Mutational analysis of a minibinder against a bacterial Lipo-like protein

Target, a bacterial Lipo-like protein: MRGLDWLGTRLARHLTAPGKLPAHRSTSSPEKLAATLRRGDVLLVEGSSRISTAIRYLTQSTWSHAALCVRTPLDSRGHPVRGDCLLEADVTAGVRRVPLNHYWHQHTRICRPVGLTEEEISALIAHAEARLGHQYDLRNIVDLARYLIRTPPVPSRYRRRMLALGSGDPTRAICSSLIAEAFQAVRYPILPDSDVLPSSDPACLHCYEELLHIRHHSLFAPCDFDISPYFDIIKPTLCAGFDPHRLQWSEPPA

Starting minibinder: QRIRVRYEKDEDGKYFVSIFRDDDDGNSELVIRLQVEYIDFDDIKPGTMSDYERLYPELREAARF

A model of the two together, with the target as the first chain:
Amino acid sequence: MRGLDWLGTRLARHLTAPGKLPAHRSTSSPEKLAATLRRGDVLLVEGSSRISTAIRYLTQSTWSHAALCVRTPLDSRGHPVRGDCLLEADVTAGVRRVPLNHYWHQHTRICRPVGLTEEEISALIAHAEARLGHQYDLRNIVDLARYLIRTPPVPSRYRRRMLALGSGDPTRAICSSLIAEAFQAVRYPILPDSDVLPSSDPACLHCYEELLHIRHHSLFAPCDFDISPYFDIIKPTLCAGFDPHRLQWSEPPA
Amino acid sequence: QRIRVRYEKDEDGKYFVSIFRDDDDGNSELVIRLQVEYIDFDDIKPGTMSDYERLYPELREAARF
């Protein structure tokens, strides 16, 4: 047991080390990001570590990390509020708060929940913050490394189960599972699983039915917030009042 | 307990998306029946509801668990 924990810790350090080359530039200025982000937003991040690469490979998505905004970064006067505004599940440090500047130089995306009250946002944040100090199960990290080295491409319907297999314990949080569990605690579905059934109703000539299921929170990946119809994608430049109808177009040079 | 989405075309050729809430006792409640612009019945697959949730906020609200 203790030797496996030690090995898992060393492997976690290896997997969380930065990759050899940065992927690309940040998509928005830190000032605009800070001015746009609000409580309840999910910030998606493209990481450069080896575990980030595994998540991107297995989920076939740019996004390898997610953090929950638990405090709006700027006050009403536009000044930074004291204290860390992001809550995240880090594979080595566990569930923690981090400042927004932790991700200023990475590609990010803001996913804003639609239709939640301030009371519901406070409740989901409280649910997530109750997990502060929780640690990852290091067995999940070892299993993920195993998949990186030898796993062939698999159909997408199986990839989410492969990410969960290492622990078998659905209460252990990873970055997106922590956040998904919080949203589901306020009955916010994010991206339910579904099955399509032919209708059994003989009176319905052109009828198909889709049965929605609550997805277990351990099966979510960061990209699920990006594609979810329950989240708006917030672009900081558009929130700064950009109006394309005010543009003046010039003729191309002759 | 369960959210069931029905995609249908009526006798007049109008398209509807209906949301039912089914309990474990076999009772079914119609939450909403919304006329939509189009349904491609040949392309209904798991996740089809997401397209309608993006276009119709009423369906998003009705589909909360």

All structures and binding effects described here are computed, not measured in a laboratory.

Predicted affinity for the P46M/E53N/F65L variant is compromised, so the starting sequence remains the working design. In it, binder P46 rests on target V196, binder E53 hydrogen-bonds to target Y230, and the binder's terminal F65 nestles among target P189, P192 and L212–I214. The variant cannot be placed reliably, leaving its contacts and the responsible mutation unknown.

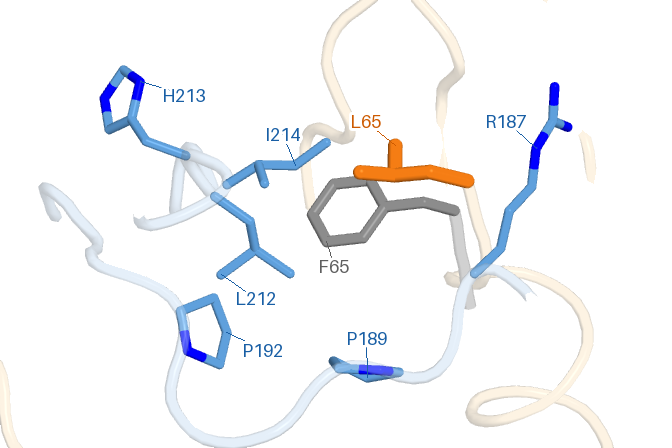
Binder F65L near target P189, P192 and L212–I214, with the old side chain gray, the new one orange and target residues blue. Dashes in these pictures mark polar contacts in a single prediction; a bond that most other predictions lack is treated as absent in the text.

The R6I/Y7W/E8R variant is predicted to bind worse. In the binder's first strand, R6 forms salt bridges with target D201 and E209, while binder Y7 hydrogen-bonds to target E210. No dependable pose emerges, but isoleucine cannot pair with those acids, which may contribute.

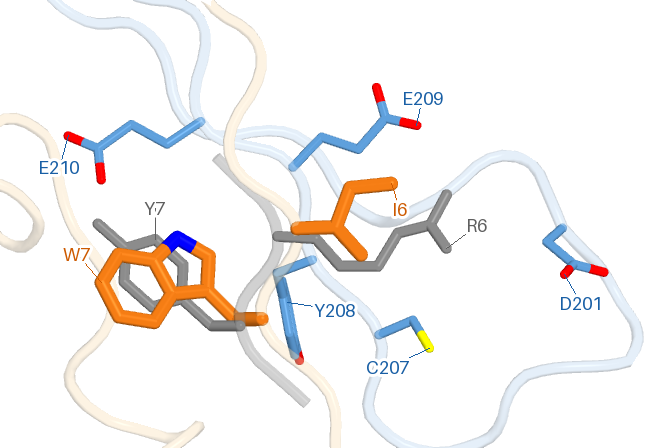
Binder Y7W and R6I with target D201 and C207–E210.

With R2E and M49L on the binder, computed affinity decreases. Binder R2 originally lies against target L211, and the backbone of binder M49, in the first helix, hydrogen-bonds to target E210. The variant's placement is uncertain, so contacts offer no explanation.

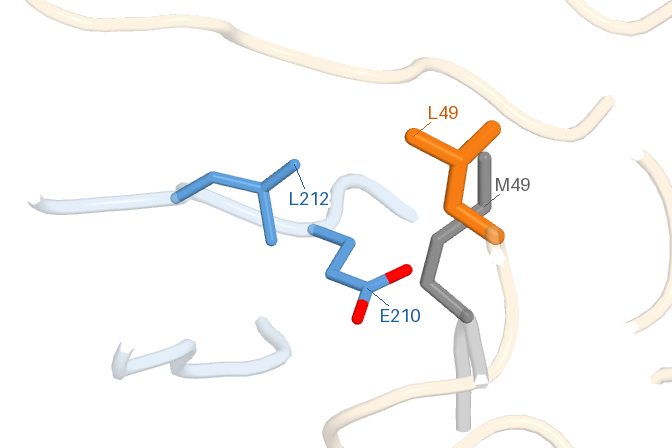
Binder M49L beside target E210 and L212.

R54Q, A63G and R64I together are expected to lower affinity sharply, and they yield no trustworthy complex. Binder R54 had hydrogen-bonded to the target I227 backbone, and binder R64 had paired with target E120. Since binder A63 only grazes the target, the lost arginines are plausible causes, although glycine could also loosen the tail.

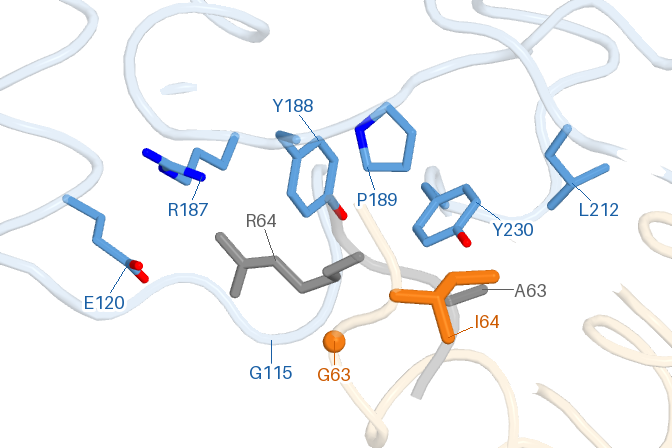
Binder R64I and A63G, overlaid on the earlier pose, near target E120, P189 and Y230.

Swapped into the working design, Y7L, E8D and R64L severely impair modelled binding. The new contacts are unresolved, but leucine can reproduce neither the hydroxyl of binder Y7 near target E210 nor the salt bridge from binder R64 to target E120. E8D also shortens a side chain resting on target C204 and C207.

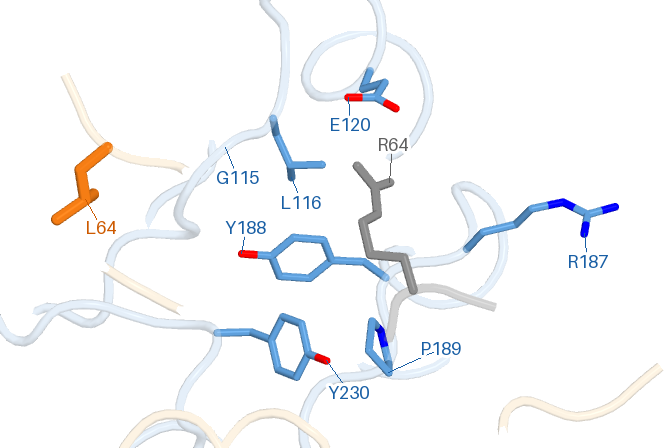
Binder R64L, overlaid on the earlier pose, near target L116, E120 and Y188.

Predicted affinity for R60A is compromised, with no well-defined binding mode. R60, in the binder's second helix, meets target Y230 through packing and a backbone hydrogen bond. Alanine retains the backbone groups, suggesting that the long side chain matters.

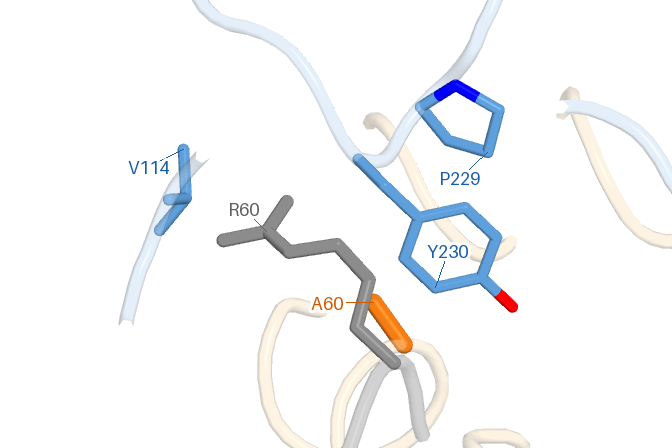
Binder R60A with target V114, P229 and Y230.

The R6Y/G47Y/F65N variant is predicted to bind far worse and cannot be positioned with confidence. It removes the binder's R6 salt bridges and F65 aromatic packing. It also adds bulk at binder G47, a loop residue whose backbone hydrogen-bonds to target S194 and E210. Any of these could be responsible.

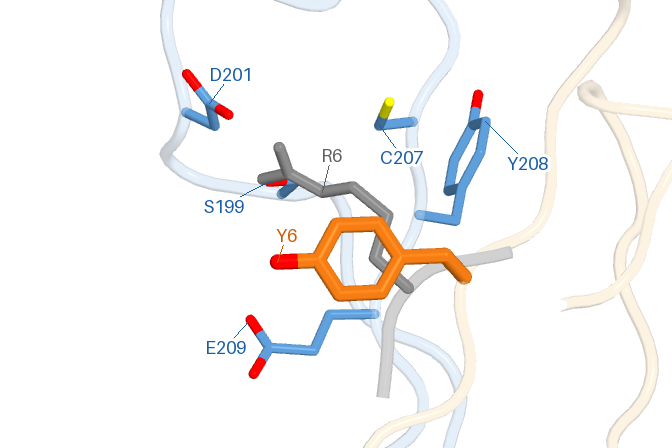
Binder R6Y near target S199, D201 and E209.

With F65M alone on the binder, computed affinity decreases and the pose becomes uncertain. Methionine is hydrophobic but flexible, so the site formed by target P189, P192 and L212–I214 appears to prefer a flat, rigid ring.

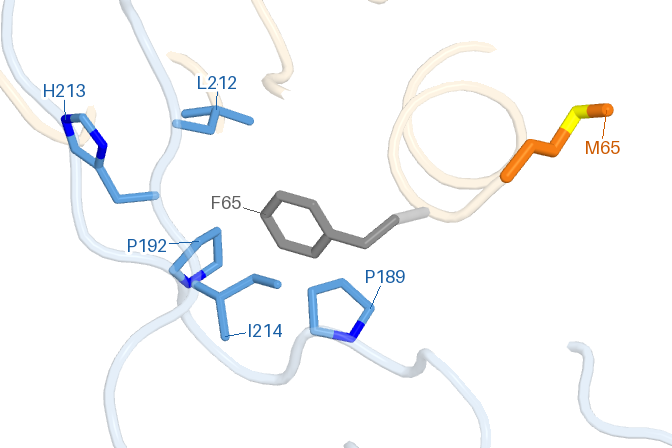
Binder F65M, overlaid on the earlier pose, among target P189, P192 and L212–I214.

I3V, M49I and A63E are jointly expected to lower affinity. They respectively shorten a side chain lying on target L212, put a β-branched residue in the helix beside target E210, and add charge near target Y230. Without a reliable structure, the cause remains open.

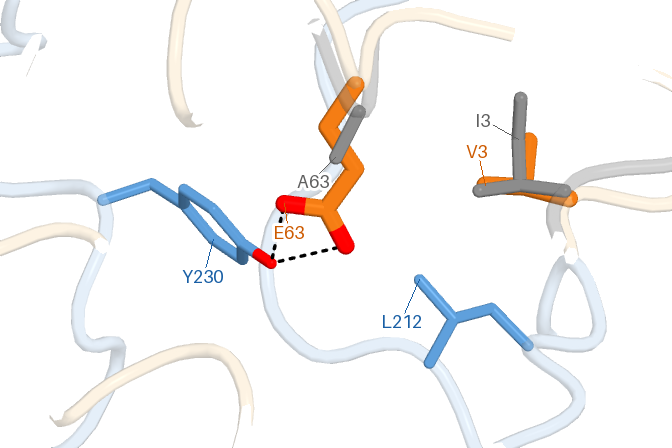
Binder I3V and A63E with target L212 and Y230.

Introduced together, F41T, S50M and E53M boost predicted binding, and this variant becomes the working design. Binder loop residue F41 had leaned on target H206 and Y208, whereas threonine only brushes the latter. In the binder's first helix, M50 reaches target L191 and P192 as well as P229, and binder M53 stays against target P229 and Y230 without the former hydrogen bond. Better nonpolar coverage may explain the gain, although no mutation is tested alone.

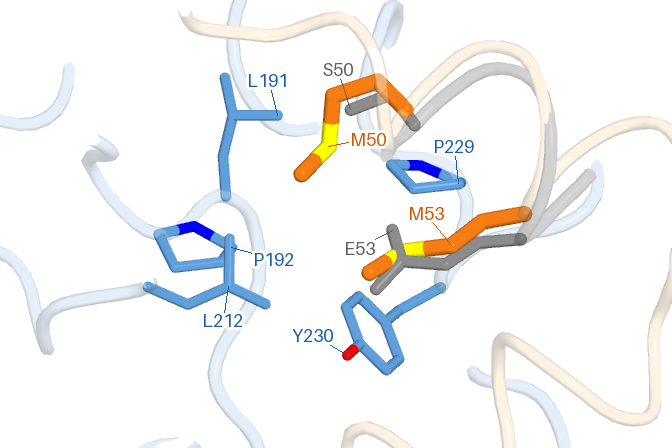
Binder E53M and S50M near target L191, P192, P229 and Y230.

Predicted affinity for M53Q/R64Y is compromised. Binder Q53 restores a hydrogen bond to target Y230, while binder Y64 settles against target L116, Y188, P189 and Y230 but forfeits the salt bridge to target E120 and the hydrogen bond to the target V186 backbone. The added contacts apparently do not compensate for losing the arginine, the methionine or both.

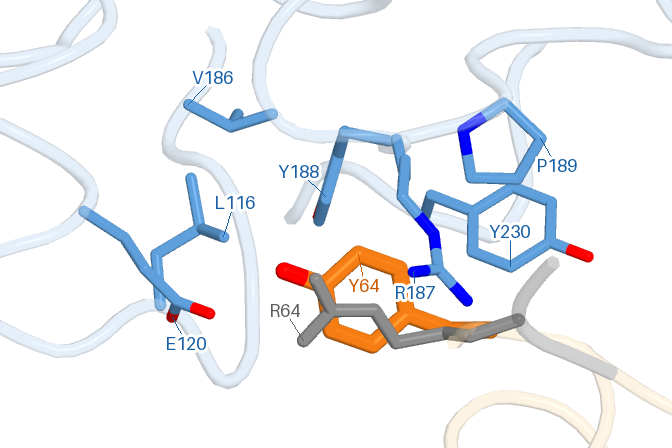
Binder R64Y among target L116, E120, V186, Y188 and Y230.

The R2E variant is predicted to bind better and is carried forward. At the start of the binder's first strand, arginine by now only skims target L211, and glutamate lightly touches target L211, L212 and H213. Such faint contacts do not readily explain the gain, although an acid could suit the nearby histidine.

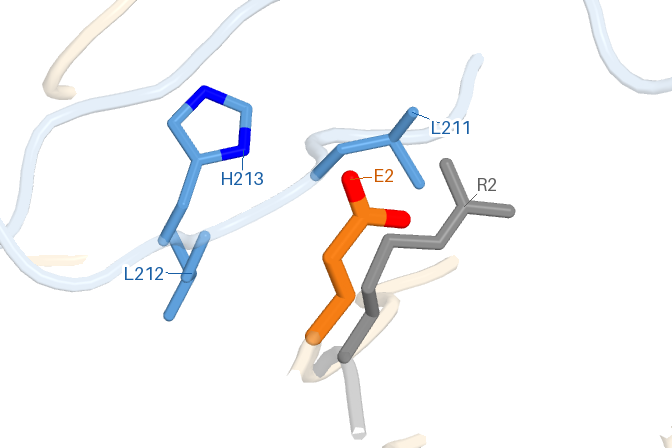
Binder R2E alongside target L211, L212 and H213.

With M49L and M50A on the binder, computed affinity increases greatly, and both join the working design. Binder L49 keeps the backbone hydrogen bond to target E210 but moves its packing from target L212 to Y230. Binder A50 gives up target L191 and P192 and sits against target P229 and Y230. The smaller residue may let the helix seat better on this target loop. R2E and M49L together were unfavorable in the starting sequence, so their effect seems to depend on the surrounding residues.

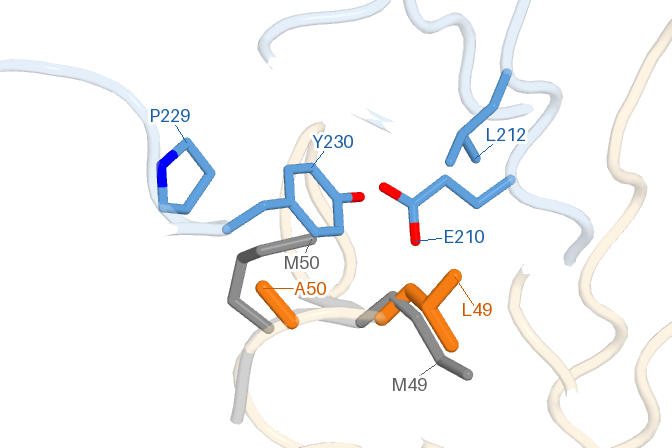
Binder M50A and M49L near target E210, L212, P229 and Y230, with the old binder overlaid on the new pose.

V5A and T41F are expected to lower affinity substantially. Binder A5 preserves the backbone pairing with target E210, and binder F41 regains target H206, so the direct contacts do not account for the loss. Elsewhere, binder E2 and L49 lose their packing on target H213 and Y230, respectively. Alanine favors strands less than valine does and might weaken the paired strand.

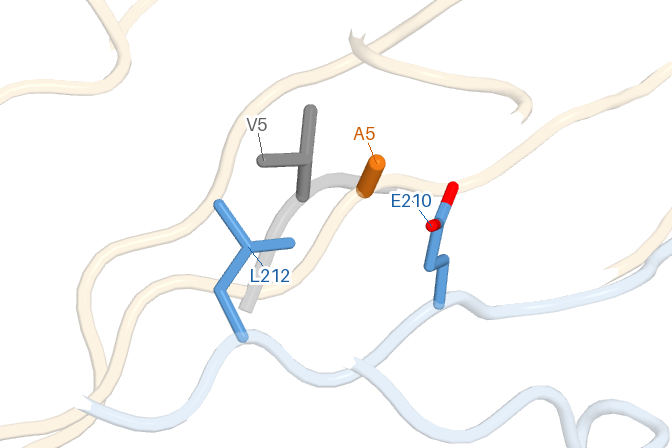
Binder V5A beside target E210 and L212.

Swapped into the working design, E61P impairs modelled binding. E61, in the binder's second helix, rests on target T117, whereas proline makes no lasting target contact. Lacking a backbone NH, proline may also distort the helix leading to binder R64 and F65.

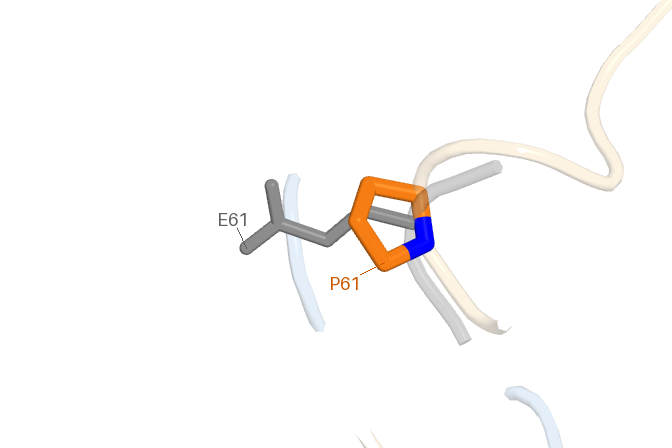
Binder E61P, with the old binder overlaid on the new pose and no target residue near enough to draw.

Predicted affinity for V5A/T41F/L55Q is severely compromised. Binder A5 still pairs with target E210, binder F41 lies on target Y208 as threonine did, and binder position 55 has no stable target contact before or after. These contacts explain little, but V5A/T41F already produces a large loss without L55Q, pointing to that pair.

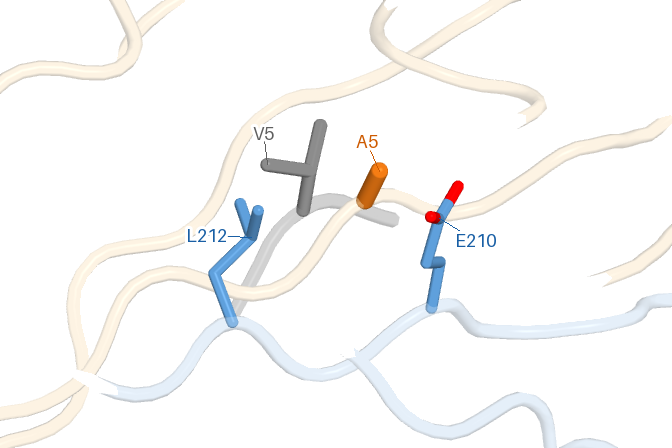
Binder V5A with target E210 and L212.

The V5Y/Y7L/A50W variant is predicted to bind far worse. Binder Y5 adds packing on target Y208 and E210, but binder L7 loses the hydrogen bond to target E210. Binder W50 exchanges target Y230 for L191 and P192, much as methionine had been placed, and the pose shifts. Both the added bulk and the missing hydroxyl may contribute.

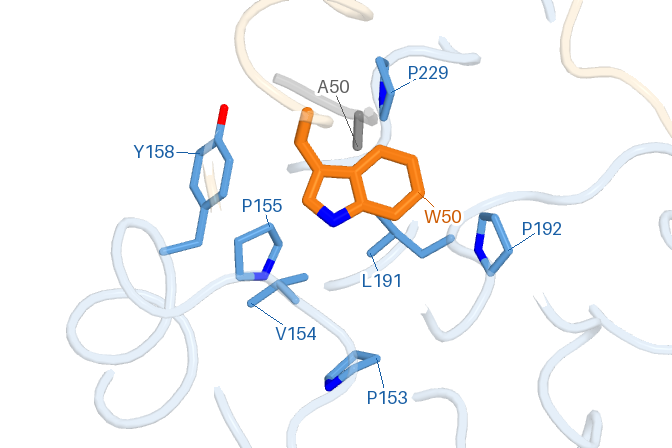
Binder A50W near target P155, Y158, L191, P192 and P229, with the old binder overlaid on the new pose.

The best design carries R2E, F41T, M49L, S50A and E53M. Its interface is modelled with confidence, and it is predicted to bind far better than the start.

Final minibinder: QEIRVRYEKDEDGKYFVSIFRDDDDGNSELVIRLQVEYIDTDDIKPGTLADYMRLYPELREAARF

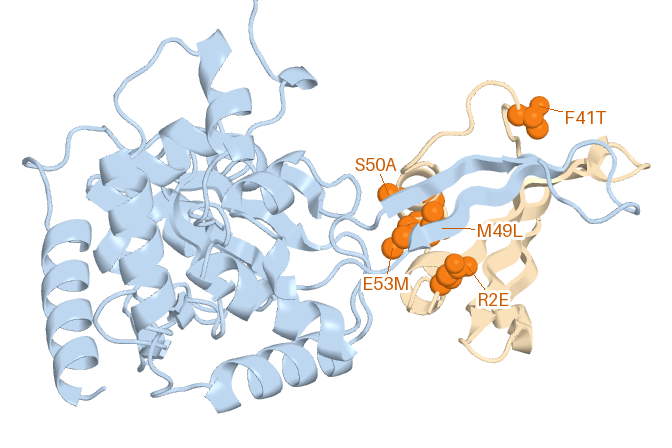
The final complex, with the target pale blue, the binder pale orange and side chains that differ from the start as orange spheres.

The predictions favor a binder whose first strand pairs with target Y208–L212 through the backbones of binder I3, V5 and Y7. Arginines at binder positions 4 and 6 complement the acidic patch of target E209 and D201, and glutamate is preferred at binder position 2, where it hydrogen-bonds to target H213 in the final model. Target E210 is a polar anchor, held by binder Y7 and the backbone of binder residues 47–49. Nearby, binder T41, I44 and P46 cover target Y208 and V196.

Around target P229 and Y230, the favored helix face is nonpolar, with leucine at binder position 49, a small alanine at 50 and methionine at 53. The binder's tail is best served by arginine at 64, opposite target E120, and phenylalanine at 65, against target P189 and L212–I214. The predictions disfavor R60A, E61P and F65M individually. They also disfavor V5A with T41F, and the combinations that replace binder R6, Y7 or R64 or put large aromatics at binder positions 47 or 50, although the share of each mutation in those losses is unresolved.